Researcher: The target is an acyl-CoA thioesterase from a Gemmataceae bacterium.

Target sequence: MSTTFEYQRRVEFADTDLAGVVHFTRFFQYMEEAEHAFLRSRGLSVVTRWNGQPIGWPRVAAACEYFRPAFFEDVLTIRLELTRVGSKALSYTAEFYRGEELIARGQVTTCCCRMEPGGRMTAIELPDDIRTRLTGGPLG

Starting binder: GVDDYVEMWEEIYDAAFEEDPNLPQIIEISDSDLPLNEKEKKEFAKKMKERLGKKYNIDIEIRFH

Predicted complex (target, then binder):
């Protein structure tokens, strides 16, 4: 799987502590933003109706390793790579750059789920055409 | 109840673990995916940690946002 995607995100004041440093939990939100942007680039969305089914992508596992602080007004380039397309799950790596400087590296695993009323979700196999969209490259 | 959501999330985790037993040990859950109050979230996290830890011999952390 050789799919990569870039997403740029400016650090906003609300993301930072009193020293102007991004709180580490914000990196998980940035990865989520990048993931959602990736899905949109493949003609999908976080909540997509697919053959009448609402499909979602709950995050089942994540990690992030921090190398350098990020500060208010920094523009981070997030290089997201879809590293595994399994039967029901997707795995990504995310590298955060400020210019050429690596700030952090994260991992996220999501599960393909049918979304149901009352917040219920059921893991399902990726439909073949969704799999094709995920691996077929950007749509434009 | 809380137990219904614990069972649901365990099934979702099981599906991912079956494909990759080297998952990161933090489970992040959006508030929109888990309609529980703060007391219920603590109970959910405790039960998830106990059940997955016992099943897979791992030490997981549950985070909400």
């Amino acid at each position: 799987m050789s799919t990569t995607f870039e997403y740029q995100r400016r650090v906003e004041f609300a993301d930072t502590d009193l020293a102007g440093v991004v709180h580490f939990t914000r990196f998980f939100q940035y990865m989520e933003e990048a993931e959602h942007a990736f899905l949109r680039s493949r003609g999908l969305s976080v909540v997509t109706r697919w053959n009448g089914q609402p499909i979602g992508w709950p995050r089942v596992a994540a990690a992030c390793e921090y190398f350098r602080p990020a500060f208010f007004e920094d523009v981070l380039t997030i290089r997201l790579e879809l590293t595994r397309v399994g039967s029901k799950a997707l795995s990504y790596t995310a590298e955060f750059y400020r210019g050429e400087e690596l700030i952090a590296r994260g991992q996220v695993t999501t599960c393909c789920c049918r979304m149901e009323p009352g917040g219920r979700m059921t893991a399902i196999e990726l439909p073949d055409d969704i799999r094709t969209r995920l691996t077929g490259g950007p749509l434009g | 109840g809380v137990d219904d959501y614990v069972e649901m999330w365990e099934e979702i985790y099981d599906a991912a673990f079956e494909e990759d037993p080297n998952l990161p040990q933090i489970i992040e859950i959006s508030d929109s995916d888990l309609p529980l109050n703060e007391k219920e979230k603590k109970e959910f996290a405790k039960k998830m940690k106990e059940r997955l830890g016992k099943k897979y011999n791992i030490d997981i952390e549950i985070r909400f946002h």

Modeller: All structures and binding outcomes here are computed predictions, not measurements.

Researcher: If we swap in W9L/I27M/H65Q, does the binder hold onto the target any differently?

Modeller: Not really; predicted binding stays about the same. W9, in the binder's helix, lies against the target's P58 and M121, which the smaller leucine no longer reliably reaches. On the binder's first strand, M27 only grazes the target's V60, where isoleucine sat firmly. Q65 trades a faint contact with target E32 for one with T25. These losses seem tolerable together, but the changes aren't carried forward.

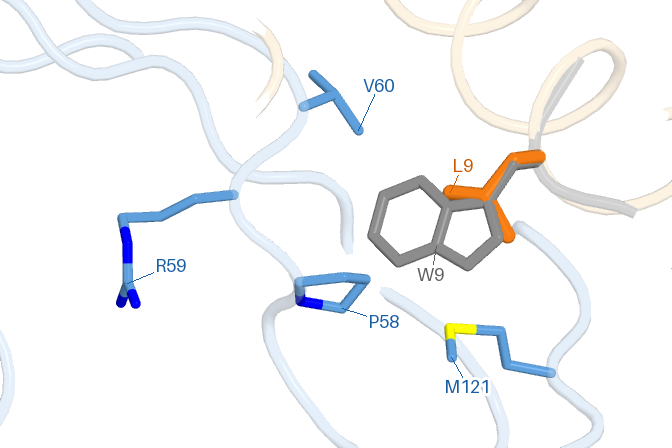
Close-up of W9L near target P58, R59, V60 and M121, with the old side chain gray, the new one orange and target residues blue. Dashes in these pictures mark polar contacts in a single prediction; the text goes by what most predictions agree on, which may be fewer bonds.

Researcher: Does L23M/E28L/H65Q bind more tightly than the running best, still the starting design?

Modeller: Yes, it is predicted to bind more tightly and becomes the running best. In the loop after the helix, M23 keeps leucine's contact with target T109 and adds V60 and A61. On the first strand, L28 gives up glutamate's salt bridge to target R59 but lies against F28 and A62. Q65, ending the second strand, hydrogen-bonds to target E32. Broader nonpolar contact plausibly helps, though no single change can take the credit.

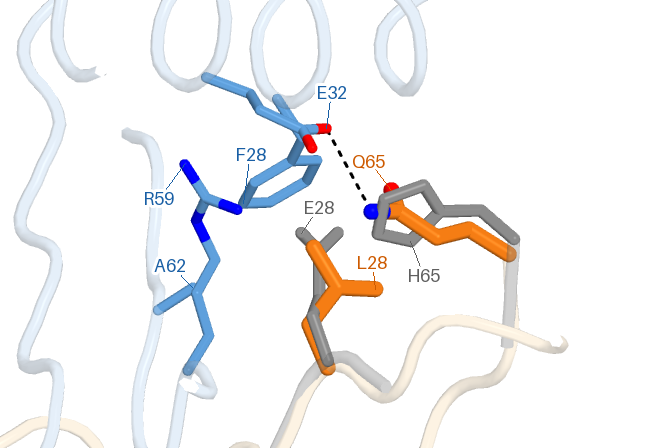
Close-up of E28L and H65Q with target F28, E32, R59 and A62.

Researcher: Hypothetically, would E19Y/D20E/R63I make binding worse or better?

Modeller: Far worse, by prediction. The binder's E19, at the end of the helix, hydrogen-bonds to the target backbone at S87, K88 and A89, while D20 rests against R84 and bonds to S91. Neither replacement holds a lasting contact, and M23 loses its partners too. The binder's R63 had little contact to lose. I suspect the missing E19 bonds, since backbone NH groups suit a carboxylate, but the changes aren't separated.

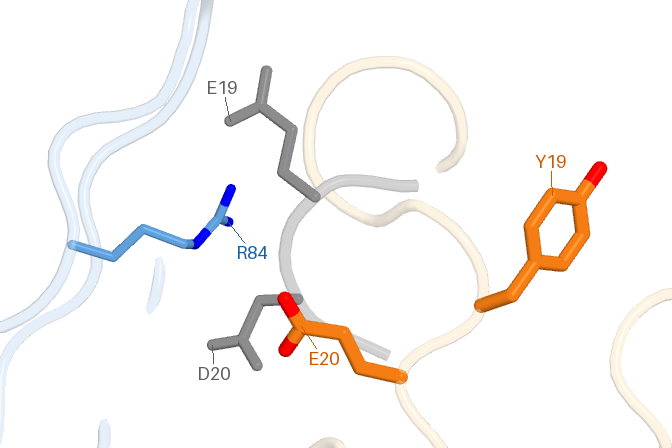
Close-up of E19Y and D20E near target R84, with the old binder laid onto the new pose.

Researcher: Before I put Y5F on the order sheet, does it hurt binding?

Modeller: No, it's predicted to be essentially neutral, and we keep tyrosine. Early in the binder's helix, Y5 has no consistent partner in this comparison, and phenylalanine only brushes the target's G118 and G119. The hydroxyl appears dispensable.

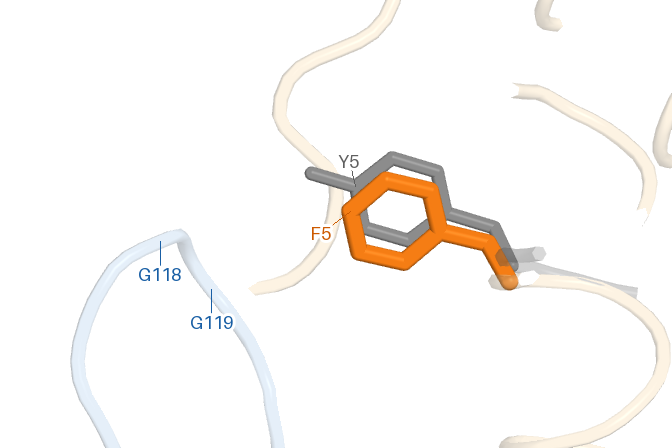
Close-up of Y5F with target G118 and G119.

Researcher: Does I12T/E19Q/D20S bind more tightly or more loosely than the running best?

Modeller: Much more loosely, the prediction suggests, with no reliable placement of the binder. Its I12 normally sits against the target's C111, C113 and M121, a nonpolar patch less suited to threonine. The other changes remove both negative charges beside target R84 and the S87 to A89 stretch. Any of these could matter, and there are no trustworthy new contacts to inspect.

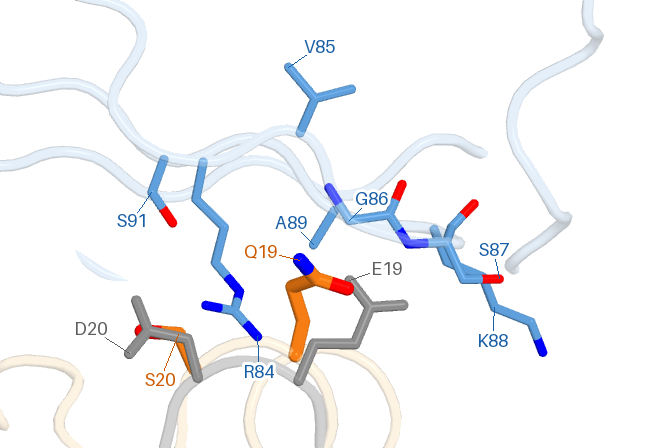
Close-up of E19Q and D20S by target R84 to A89 and S91, with the variant laid onto the earlier design's pose.

Researcher: With P24W swapped in, does the binder hold on any differently?

Modeller: Yes, its predicted hold is far weaker, and its position becomes uncertain. The binder's P24, in the loop before the first strand, nestles against the target's A61, A62, A63 and Q107. Proline is compact and restricts the backbone, so tryptophan may be too bulky, or may let the loop lose its shape.

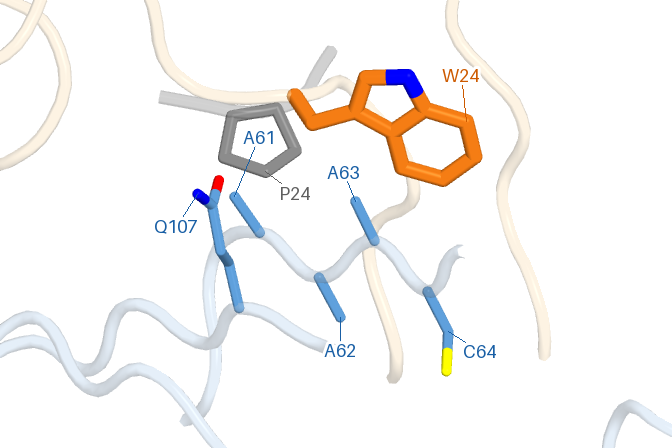
Close-up of P24W with target A61, A62, A63, C64 and Q107.

Researcher: Does D33E bind more tightly than the running best?

Modeller: Yes, more tightly in the prediction, so it is carried forward. In the loop after the binder's first strand, aspartate has no regular partner, whereas the longer glutamate just reaches the target's P58, G119 and M121. The binder's L28 also gains contact and a backbone hydrogen bond with target R59, although D20 loses its bond to S91. The benefit may come partly from a better seated strand.

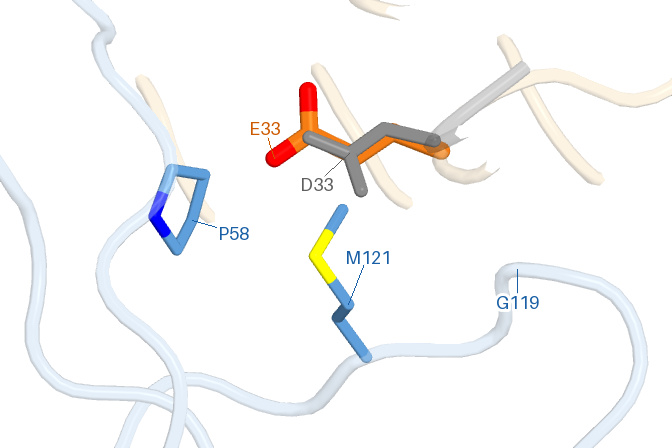
Close-up of D33E with target P58, G119 and M121.

Researcher: Would M8D/W9F/E19M make this a worse binder or a better one?

Modeller: Much worse, as modelled, and the binder shifts position. Its M8 lies against the target's R120 and M121; aspartate instead makes a salt bridge to R120 and a hydrogen bond to M121's backbone. F9 leaves P58 and M121 and merely skims R59 and V60. M19 lies along target R84 to G86, A89 and L90 without glutamate's hydrogen bonds, and L28 comes away from R59. The new salt bridge apparently can't offset the combined losses.

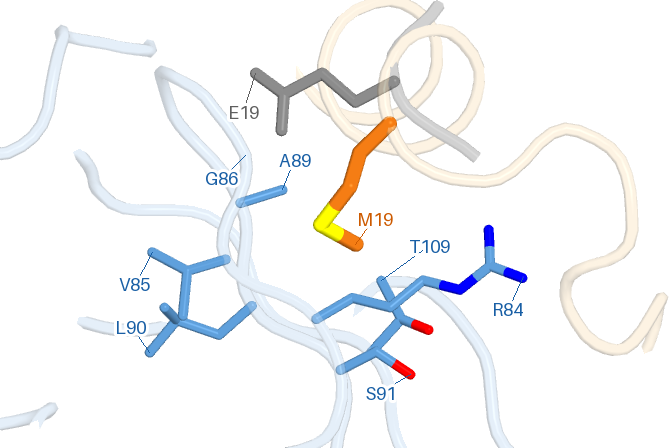
Close-up of E19M with target R84, V85, G86, A89, L90, S91 and T109.

Researcher: Before I order P24M, does it hurt binding?

Modeller: Yes, predicted binding suffers badly. Methionine keeps none of proline's contacts with target A61 to A63 and Q107, and the binder's L28 loses its backbone bond to R59. Since a flexible side chain fares poorly just as a bulky ring does, I infer that proline's compact, rigid shape matters here.

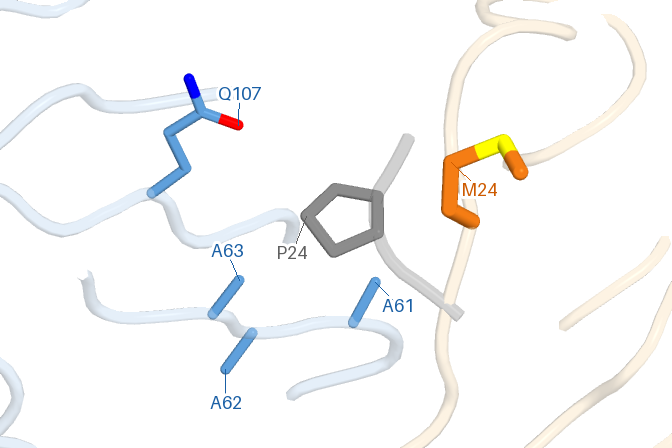
Close-up of P24M with target A61, A62, A63 and Q107.

Researcher: Is Y13F tighter or looser than the running best?

Modeller: Looser, according to the prediction. In the binder's helix, phenylalanine sits more firmly against the target's V60 than tyrosine does, and the binder's A15, A16 and D20 gain contacts too. However, M23 loses V60 and L28 loses R59, backbone bond included. Closer contact along the helix may come at the expense of the loop and strand.

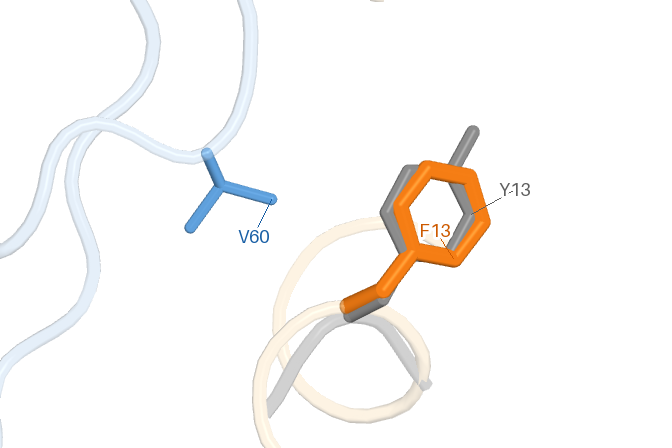
Close-up of Y13F with target V60.

Researcher: If we swap in Y5A/A16G/E33Q, does the hold change?

Modeller: Yes, it is predicted to weaken greatly. In this comparison the binder's Y5 hydrogen-bonds to the backbone of target G118, which alanine cannot do. G16 loses a slight contact with target T109, Q33 loses one with G119, and L28's backbone bond to R59 disappears. Glycine might also destabilize the helix, but the blame can't be assigned to one change.

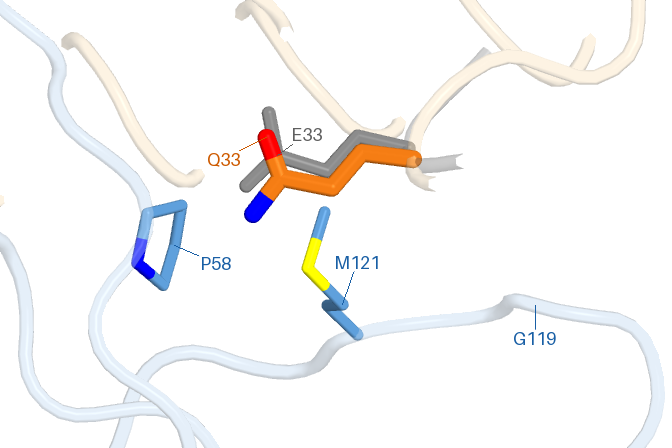
Close-up of E33Q with target P58, G119 and M121.

Researcher: Does Q25R bind more tightly than the running best?

Modeller: Yes, it is expected to, and it becomes the running best. Just before the binder's first strand, glutamine makes no lasting contact and arginine only brushes the target's A62. The contacts don't explain the gain.

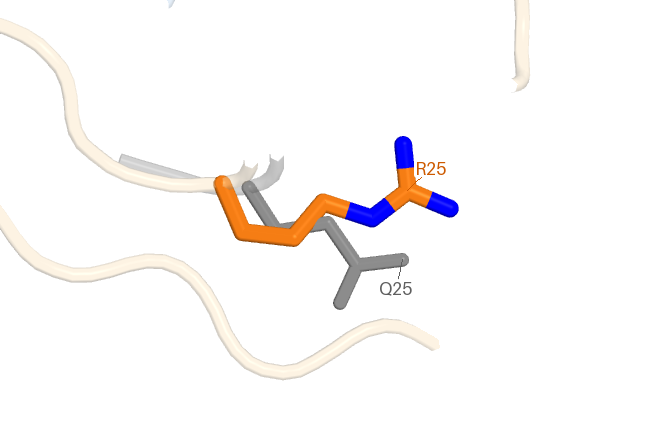
Close-up of Q25R, with no target residue near enough to be drawn.

Researcher: Hypothetically, would L28Q be worse or better?

Modeller: Worse, by prediction. Glutamine keeps the contacts with the target's F28 and R59, including the backbone bond, but loses A62. The binder's R63 moves against F28, yet the design still falls behind. This single change suggests that a nonpolar side chain better suits the surface formed by target F28 and A62.

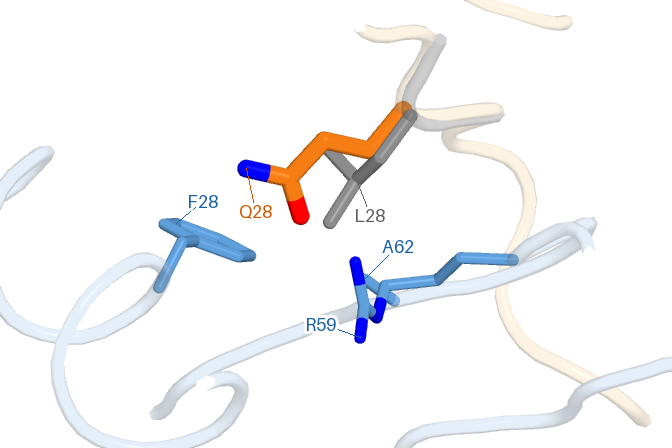
Close-up of L28Q with target F28, R59 and A62.

Researcher: Before M23L/R25Q/L28E goes on the order sheet, does it hurt binding?

Modeller: Yes, predicted binding falls sharply. All three positions return to their starting residues. L23 keeps target T109 but loses V60 and A61, and Q25 loses the faint touch on A62. E28 restores the salt bridge to target R59 while losing A62 and the backbone bond. That fits a preference for nonpolar contact along this target strand, though the three effects are mixed.

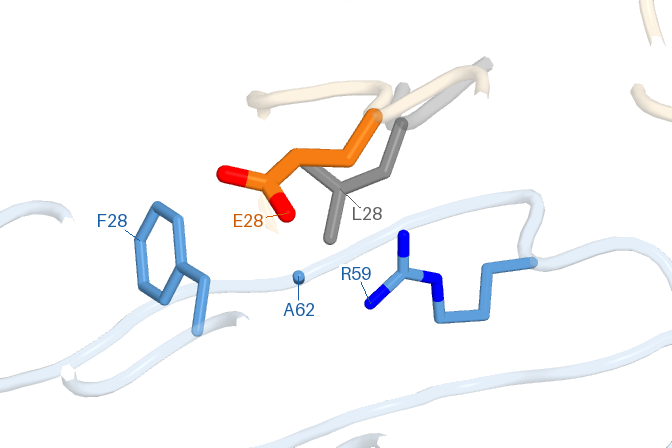
Close-up of L28E with target F28, R59 and A62.

Researcher: Does E19G/D20P/R63A bind more tightly or more loosely than the running best?

Modeller: Far more loosely, as predicted, and the binder finds no dependable position. Glycine removes the side chain that bonds to the target backbone at S87 to A89, proline replaces the aspartate beside target R84, and alanine removes an arginine that only skims F24, T25 and F28. Every variant replacing the binder's E19 fares much worse, which suggests an anchor, although each carries other changes too.

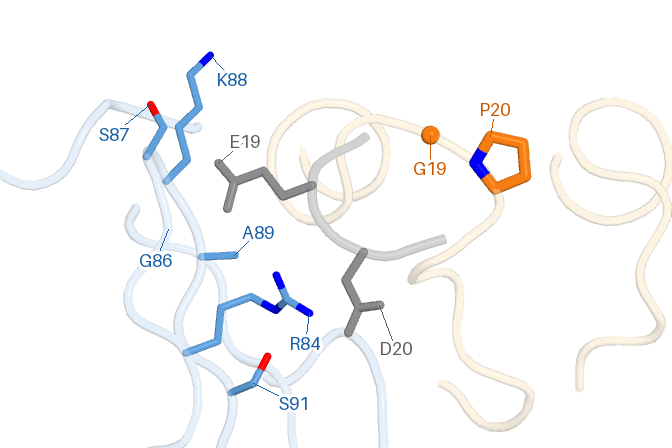
Close-up of E19G and D20P by target R84, G86 to A89 and S91, with the variant laid onto the earlier design's pose.

Researcher: With I12F swapped in, does the binder hold on differently?

Modeller: Yes, its modelled hold weakens. Phenylalanine keeps isoleucine's contacts with the target's C111, C113 and M121 and adds P58 and T122, while the binder's E11 and A15 gain contacts nearby. But W9 loses target M121. The larger ring may crowd its helix neighbour, so touching more residues need not mean a better fit.

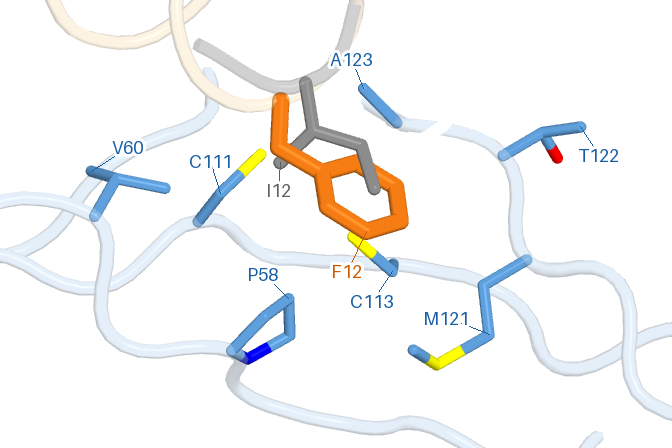
Close-up of I12F with target P58, V60, C111, C113, M121, T122 and A123.

Researcher: Does I29V bind more tightly than the running best?

Modeller: No, it is predicted to bind about as tightly, and isoleucine stays. Neither side chain at this position on the binder's first strand reliably meets the target, so losing a methyl group probably matters little.

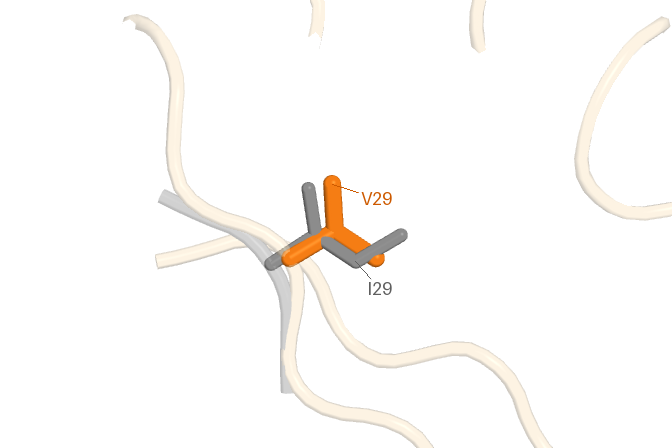
Close-up of I29V, with no target residue near enough to be drawn.

Researcher: Which design comes out best overall?

Modeller: The one carrying L23M/Q25R/E28L/D33E/H65Q. Its interface is modelled with confidence, and it is predicted to bind far better than the starting design.

Final binder: GVDDYVEMWEEIYDAAFEEDPNMPRIILISDSELPLNEKEKKEFAKKMKERLGKKYNIDIEIRFQ

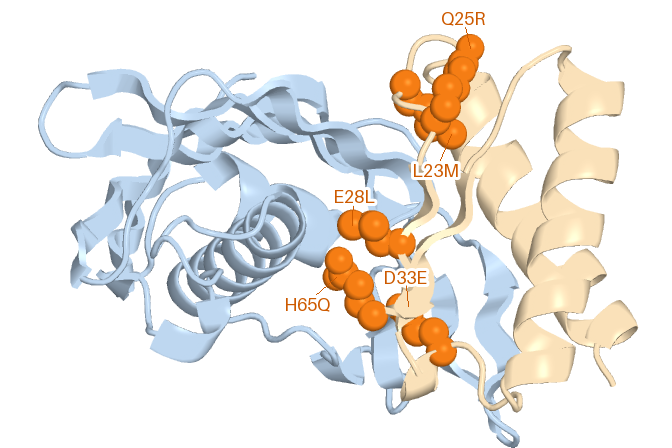
The whole final complex, with the target pale blue, the binder pale orange and side chains that differ from the start shown as orange spheres.

Researcher: So what does this target want from a binder?

Modeller: The predictions favor a helix that sets nonpolar side chains, M8, W9 and I12, against the target's P58, C111, C113, R120 and M121. Isoleucine does better than phenylalanine at 12, while W9 seems less essential. At the helix's end, they favor E19 hydrogen-bonding to the target backbone at S87 to A89, with D20 beside R84, though neither is tested alone.

Along the target strand from R59 to A63, they favor methionine at binder position 23, proline at 24, and leucine at 28, which also meets target F28. The binder's I27 covers V60, and backbone hydrogen bonds from I26 to A62 and L28 to R59 join the strands. Glutamate at 33 reaches target P58 and M121, and arginine at 25 helps for unclear reasons.

The predictions argue against larger residues in place of P24, polar ones at 28, removing Y13's hydroxyl, and disturbing the E19 and D20 pair. They also caution against trusting an added contact or salt bridge when it costs contacts elsewhere.